# Side-chain substitutions in a terminase minibinder

The target was terminase.

Target sequence: MTAFDKKVNQIATRHRWNIEKQARAAVPCYIIAAPTYEDTGKIVAVLNRCKGLYHETLTPIHYESWAVKVYDAGQIAAYRERERQKAALVDAFYMALKANGGDQNAAKAAQREKAVQWNAVEVFNEIYA

Starting binder: MSDSLARALVERAIETLPREAGRPALTADQRAILYRALDDYIATGDAQVILDAIRQVERQLRQ

Predicted structure:
């Protein structure tokens, strides 16, 4: 059980929240059930006092009920930054591929130059792992 | 080009081409053109099929 898991479970026990861990999510997170919209506000107020957590409100349109989704703030921020870098490098490859008439080696070389410029070489290496 | 990069290219094109053309989204037929090109690339290794499909969808968006 991680520090994040311990923190969410302690808060949920104190406030008698029903929580569900999203085991298949790309970033560890919990869903906190909220019977009403007003209950989401109460949950958010508690979470706003907690350091290191990031939350999003879920609506019945996109989930079976009102709910609050909570993440480790550091982990979700790092994931979003890696995804932003990956998207930018894919765009760079596409533009270079067009500019070089489909030459994949030339496009990869240009993409690598962007990765160095953007300090994103780790993400570049991940794309080609 | 790896298969995962090729898939990322196609998925990125699905997101960006309609925005560049001022459309809300690609049609189902336009997405199918791109995914068929991805399958053809996976089968042959010829990246030109993806570029051709992207350019075909770009032309359709201009009409």
């Amino acid at each position: 059980m991680t520090a994040f898991d311990k923190k969410v479970n302690q808060i949920a026990t104190r406030h008698r929240w029903n929580i569900e861990k999203q085991a298949r999510a790309a970033v560890p997170c919990y869903i906190i059930a909220a019977p009403t919209y007003e209950d989401t506000g109460k949950i958010v107020a508690v979470l706003n006092r907690c350091k290191g957590l990031y939350h999003e409100t879920l609506t019945p349109i996109h989930y079976e009920s009102w709910a609050v989704k909570v993440y480790d703030a550091g982990q979700i921020a790092a994931y979003r930054e890696r995804e932003r870098q990956k998207a930018a490098l894919v765009d760079a490859f596409y533009m270079a591929l067009k500019a070089n008439g489909g030459d994949q080696n030339a496009a990869k070389a240009a993409q690598r130059e962007k990765a160095v410029q953007w300090n994103a070489v780790e993400v570049f290496n991940e794309i080609y792992a | 080009m790896s298969d995962s990069l090729a898939r990322a290219l196609v998925e990125r094109a699905i997101e960006t081409l309609p925005r560049e053309a001022g459309r809300p989204a690609l049609t189902a037929d336009q997405r199918a053109i791109l995914y068929r090109a991805l399958d053809d690339y996976i089968a042959t290794g010829d990246a030109q099929v993806i570029l051709d499909a992207i350019r075909q969808v770009e032309r359709q968006l201009r009409q």

All structures and outcomes here come from computational predictions of the binding interface, not from measurements.

## The binder's first and third helices

Trial 1 changed L to F at position 9, which lowered predicted affinity. This put an aromatic ring on helix 1, but neither the variant nor the starting design could be placed reliably on the target, so contacts could not explain the loss. The starting design remained the current lead.

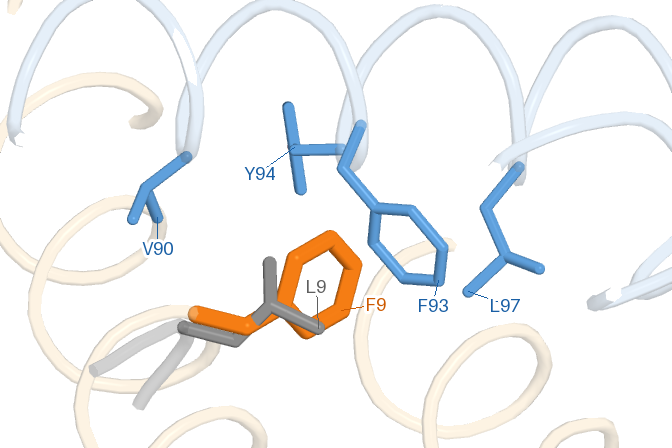
L to F at position 9, with the old side chain in gray, the new one in orange and target V90, F93, Y94 and L97 in blue. Only one of the repeated predictions is pictured each time, with dashes for its possible hydrogen bonds; the text follows the consensus of the predictions, so the two can differ.

Trial 2, L to V at position 51, brought no real predicted gain or loss. Shortening this hydrophobic side chain on helix 3 left the binding mode unresolved, and the leucine stayed.

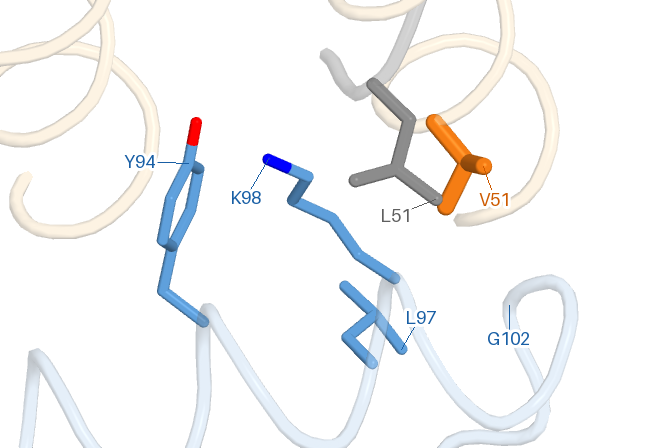
L to V at position 51, with target Y94, L97, K98 and G102.

In trial 3, the binder bearing M to Q at position 1 and E to Y at position 58 was predicted to underperform the current lead. The first residue became more polar and helix 3 lost a negative charge. With no dependable complex to inspect, the cause was unclear.

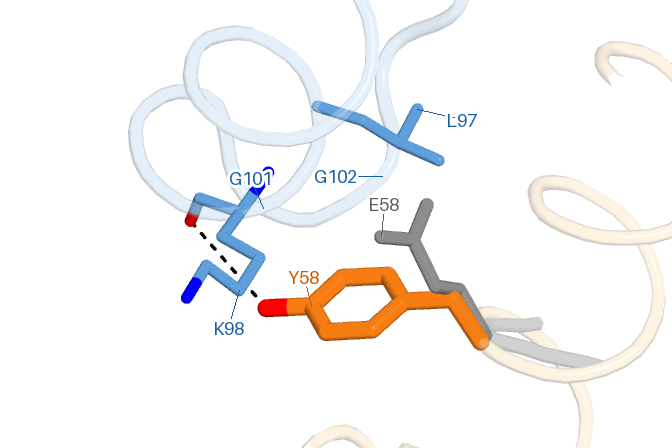
E to Y at position 58, the old binder overlaid on the new pose, with target L97, K98, G101 and G102.

Modeling in trial 4 suggested that L to G at position 5, with E to Q at position 58, loosened binding. Glycine removes a hydrophobic side chain and tends to destabilize helices, but its effect could not be separated from the loss of charge, and the binder's placement remained uncertain.

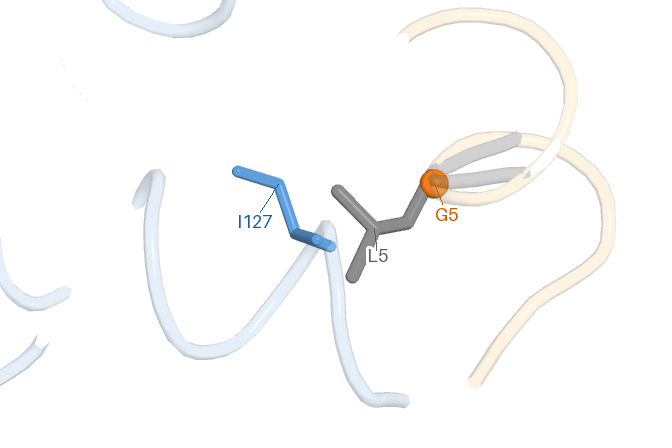
L to G at position 5, the old binder overlaid on the new pose, with target I127.

Trial 5 paired L to Q at position 9 with A to S at position 47, and the prediction classed it as affinity-reducing. Both substitutions made nonpolar helix positions polar, and again no clear binding mode emerged.

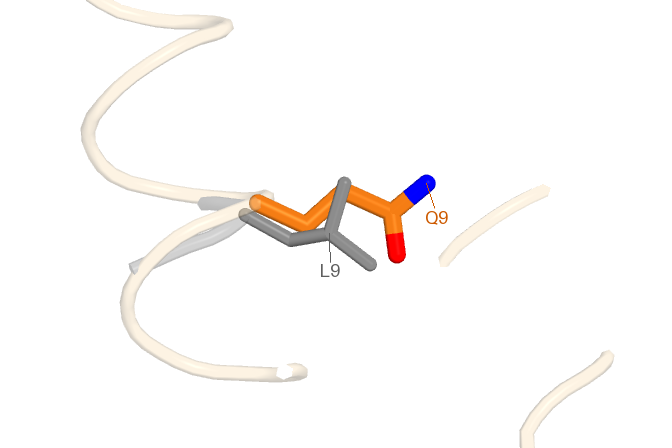
L to Q at position 9, the old binder overlaid on the new pose, with no target residue close enough to draw.

The trial 6 variant, A to K at position 47, was expected to bind worse. A long, charged side chain replaced a methyl group on helix 3, though there were no trustworthy contacts to show why that hurt. The starting design was still the current lead.

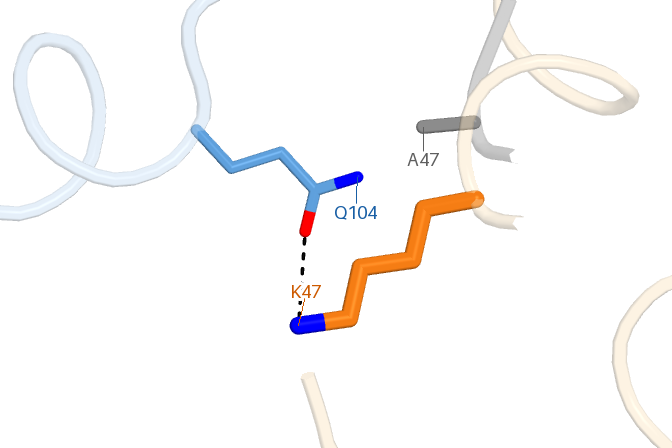
A to K at position 47, with target Q104.

Trial 7 changed L to V at position 9, which raised predicted affinity greatly. The binder now took a well-defined position, with its V9 against target F93 and Y94. Valine is shorter than leucine and still hydrophobic, so it may have fitted beside these rings where leucine and phenylalanine were too bulky and glutamine too long or polar. This variant became the current lead.

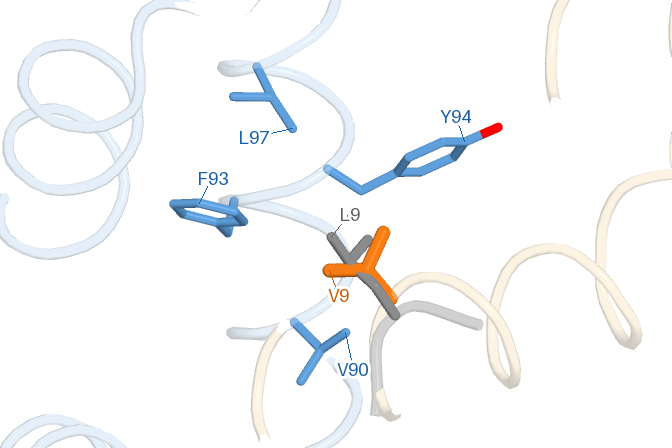
L to V at position 9, with target V90, F93, Y94 and L97.

## Along the target from V90 to Q104

Trial 8, A to L at position 8, was dropped for far worse predicted binding. The binder's A8 had rested against target V90, and with leucine the complex was no longer well defined. The space between the two helices probably had little room for more than a methyl group.

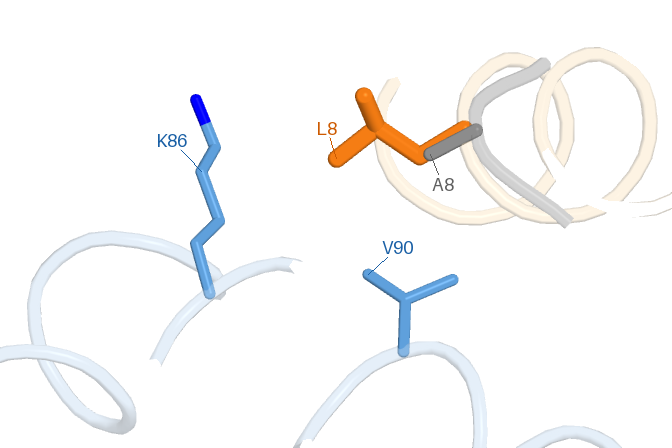
A to L at position 8, with target K86 and V90.

In trial 9, the binder bearing Y to L at position 41 and E to F at position 58 fell far behind the current lead in predicted binding. Binder Y41, on helix 2, had hydrogen-bonded to target Q104, while binder E58 had formed a salt bridge with target K98. Neither new side chain can make those bonds, so either substitution could explain why the binder lost its clear placement.

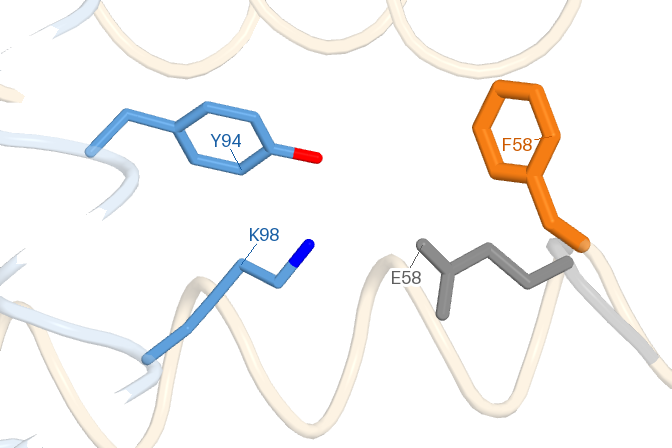
E to F at position 58, the variant overlaid on the earlier design's pose, with target Y94 and K98.

The modeled complex in trial 10 suggested that L to M at position 17 left binding about the same. Both side chains only grazed target Y94, and so slight a contact plausibly did little to distinguish two similar hydrophobic residues. The substitution was not kept.

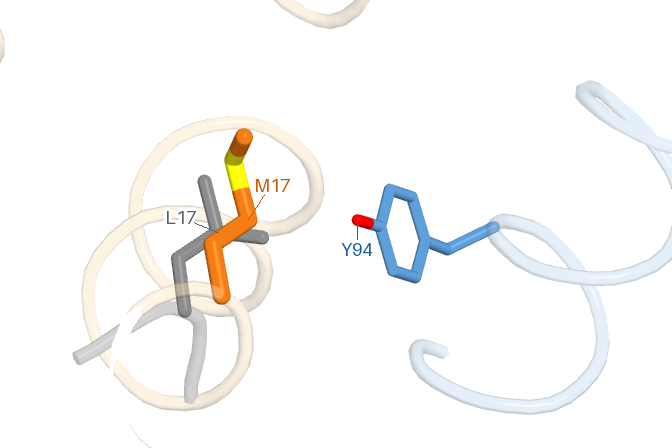
L to M at position 17, with target Y94.

Trial 11, Q to F at position 48, was computed to be strongly affinity-reducing. The binder's Q48 had brushed the target loop at G101 and G102, whereas the variant had no settled position. Glycines offer mostly backbone, which likely suits a flexible amide better than a bulky nonpolar ring.

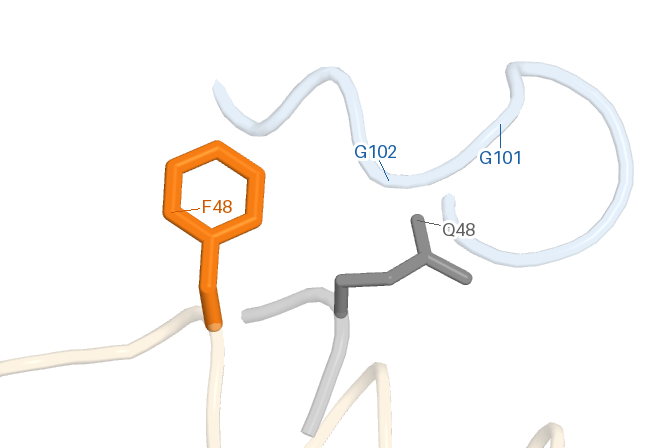
Q to F at position 48, with target G101 and G102.

The trial 12 variant, L to F at position 17 with L to E at position 51, was expected to bind far worse. Binder L51 had nestled against target L97, K98, G101 and G102, while binder L17 only skimmed target Y94. The variant could not be placed reliably. Burying a charge at position 51 is a plausible cause, although the new ring may also have interfered.

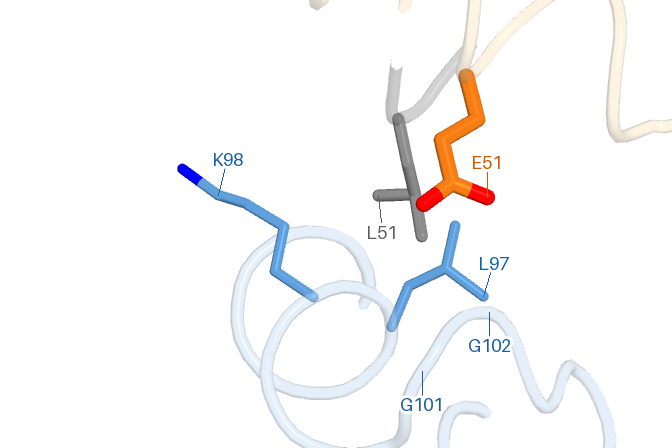
L to E at position 51, with target L97, K98, G101 and G102.

## The patch around target F93 and Y128

Trial 13 changed L to A at position 5, which lowered predicted affinity sharply. The binder's L5 had lain against target F93 and Y128, and without it the binding mode became uncertain. Alanine favors helices, so the likelier problem was too little reach to cover those rings.

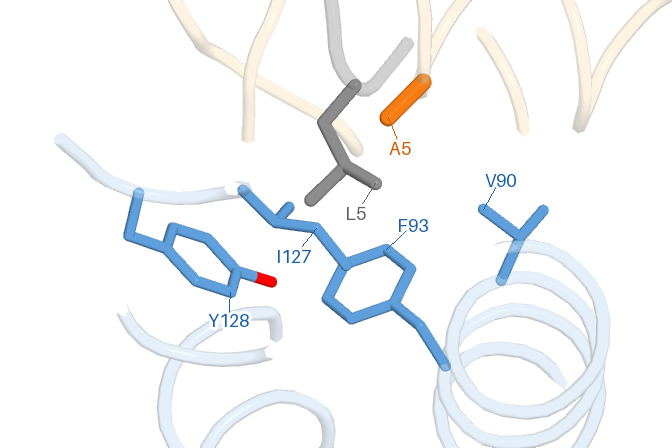
L to A at position 5, with target V90, F93, I127 and Y128.

Trial 14, L to V at position 5 with L to F at position 17, was discarded for far worse predicted binding. No dependable complex emerged. Valine may also have been too short for target F93 and Y128, but phenylalanine at position 17, near target Y94, was never tried alone and could have contributed.

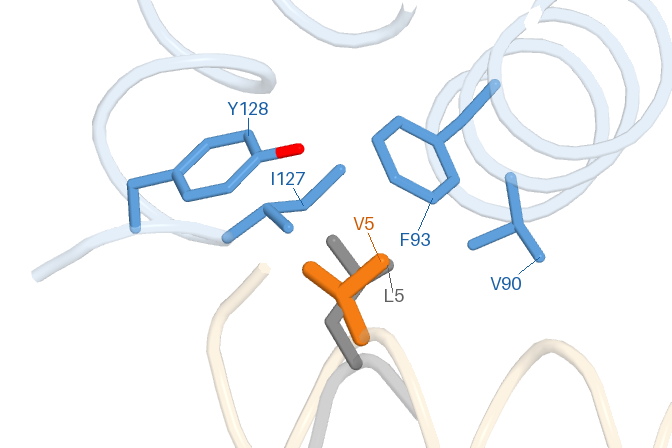
L to V at position 5, with target V90, F93, I127 and Y128.

## The target's glycine loop and the binder's N-terminus

In trial 15, the binder bearing A to P at position 47 and L to V at position 51 was predicted to underperform the current lead. Binder A47 had touched target Q104, and binder L51 had covered target L97, K98 and the glycine loop. The variant's contacts could not be trusted. Proline restricts the backbone and may have shifted the start of helix 3, though this trial did not isolate it.

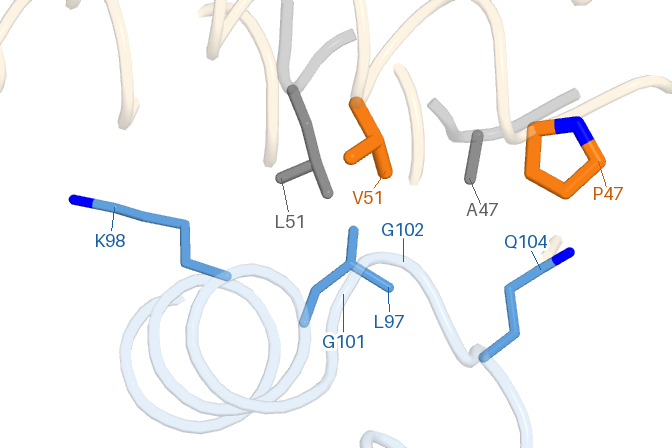
L to V at position 51 and A to P at position 47, with target L97, K98, G101, G102 and Q104.

Modeling in trial 16 suggested that M to W at position 1, with Q to S at position 48, loosened binding greatly. Binder M1 had leaned on target F93 and Q104 and made a backbone hydrogen bond to the latter. Tryptophan may have crowded that site, or serine may have fallen short of the target's glycine loop. The variant's placement was too uncertain to tell.

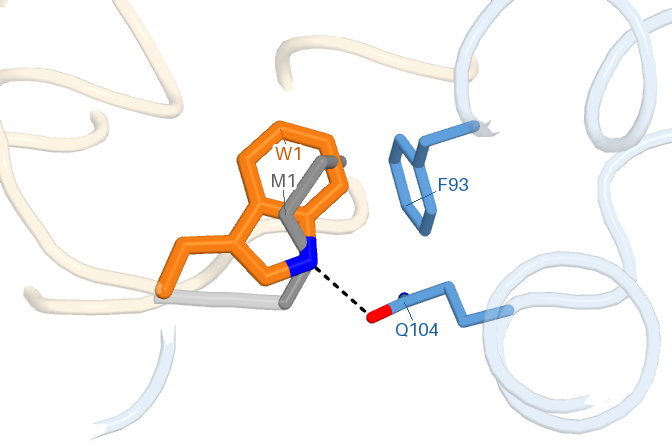
M to W at position 1, with target F93 and Q104.

Trial 17 combined S to P at position 2 with L to V at position 51, and the prediction classed it as affinity-enhancing. Binder S2 had made no consistent contact, but P2 settled against target Y128. Binder V51 kept target L97, G101 and G102 while giving up K98, and binder T16 gained a hydrogen bond to target Y94.

Proline often sits well against aromatic rings, and valine at position 51 had brought no gain in trials 2 and 15. That points toward the proline, although those trials had different backgrounds and proline at position 2 was never tested alone. Both substitutions entered the current lead.

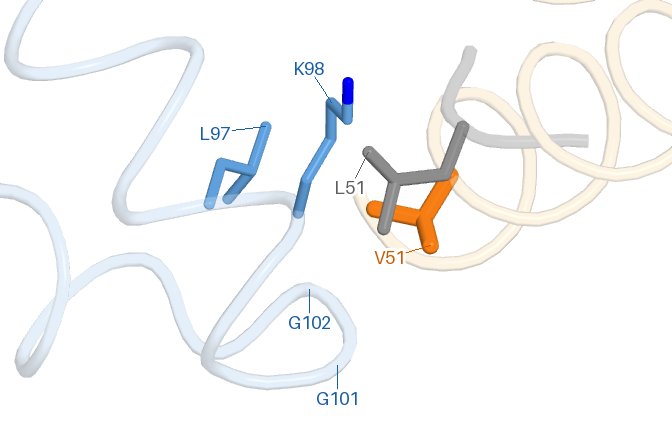
L to V at position 51, with target L97, K98, G101 and G102.

## Around target Y94 and K98

The trial 18 variant, V to I at position 9 with Y to F at position 41, was expected to bind worse. Position 9 still met target F93 and Y94, and position 41 only grazed target Q104, as it now did in the current lead. Elsewhere, binder A47 gained contact with target L97, but binder A13 and T16 lost their contacts with target Y94, and binder V51 lost target G101. The larger isoleucine may have nudged the helices, consistent with the other residues tried there, though removing the tyrosine hydroxyl could also have mattered. Neither substitution was kept.

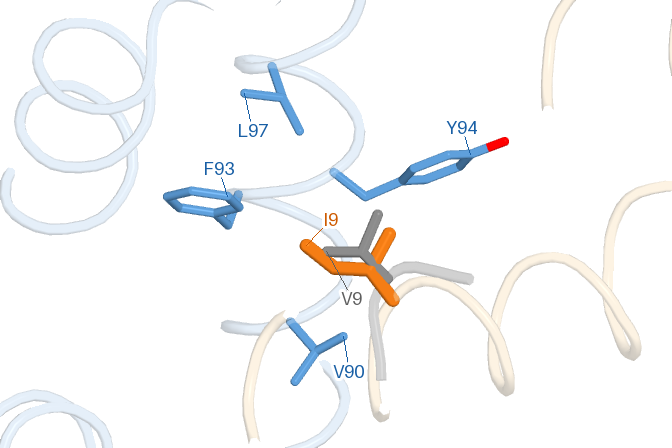
V to I at position 9, with target V90, F93, Y94 and L97.

Trial 19 changed R to E at position 55 and E to R at position 58, which together raised predicted affinity. Binder R55 had only skimmed target K98 and G101. Its replacement, E55, lay along target K98, formed a salt bridge with it and hydrogen-bonded to target Y94. Position 58 gave up its own salt bridge and placed a positive charge near that lysine.

On helix 1, binder V9 traded target F93 for V90, binder R12 gained contact with target A87 and V90, and binder A13 and T16 lost target Y94. The better-placed glutamate may have outweighed any repulsion, but neither substitution was tested separately. Both were carried forward.

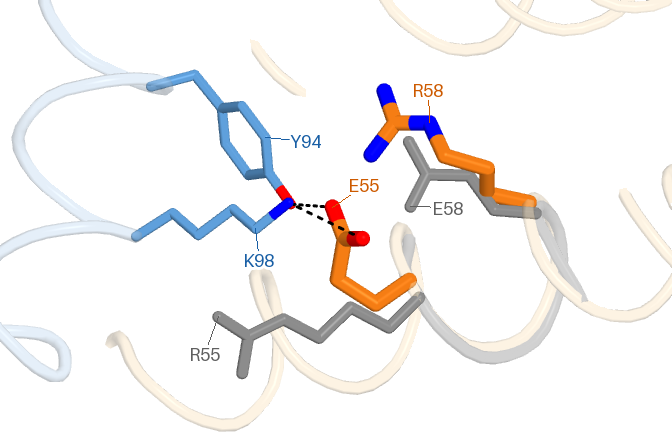
R to E at position 55 and E to R at position 58, the old binder overlaid on the new pose, with target Y94 and K98.

## The whole interface

The best design overall came from trial 19 and carried P2, V9, V51, E55 and R58. It was predicted to bind far better than the starting design, with a confidently modeled interface.

Final binder: MPDSLARAVVERAIETLPREAGRPALTADQRAILYRALDDYIATGDAQVIVDAIEQVRRQLRQ

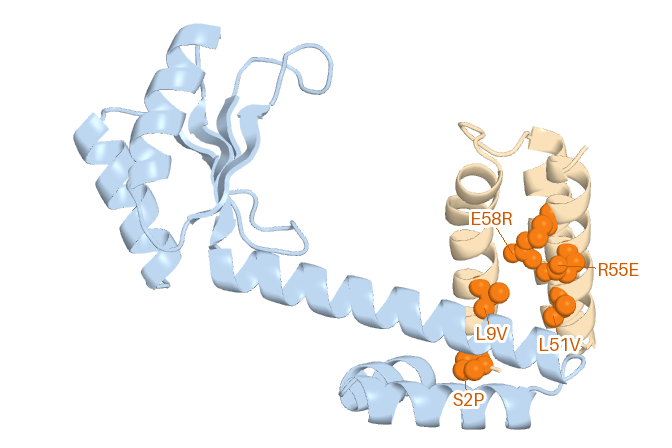
The final complex, with the target in pale blue, the binder in pale orange and side chains that differ from the start as orange spheres.

The predictions favored closely sized hydrophobic residues along the binder's N-terminus and helix 1. Binder M1, P2 and L5 together covered target F93, I127 and Y128, with leucine preferred over shorter residues at position 5. Smaller side chains suited the next turn, where binder A8 met target V90 and binder V9 met target V90 and Y94. On helix 3, binder A47, V51 and I54 extended this nonpolar surface over target Y94, L97 and K98.

Around that core, the favored design supplied polar partners. Binder R12 paired with target D91, and binder E55 with target K98 and Y94. Binder Y41 and the backbone of binder G45 hydrogen-bonded to target Q104, while binder Q48 reached the backbone of target G102. Binder R58, close to a like charge, may simply have been tolerated.

The predictions argued against extra bulk at positions 8 and 9, alanine at 5, lysine at 47 and phenylalanine at 48. Proline at 47, glutamate at 51 and replacements for M1 or Y41 also looked unfavorable, though only in combined trials. Overall, they favored a snug nonpolar fit against the target's aromatic residues, hydrogen-bond partners around its glycine loop and an acidic side chain within reach of its K98.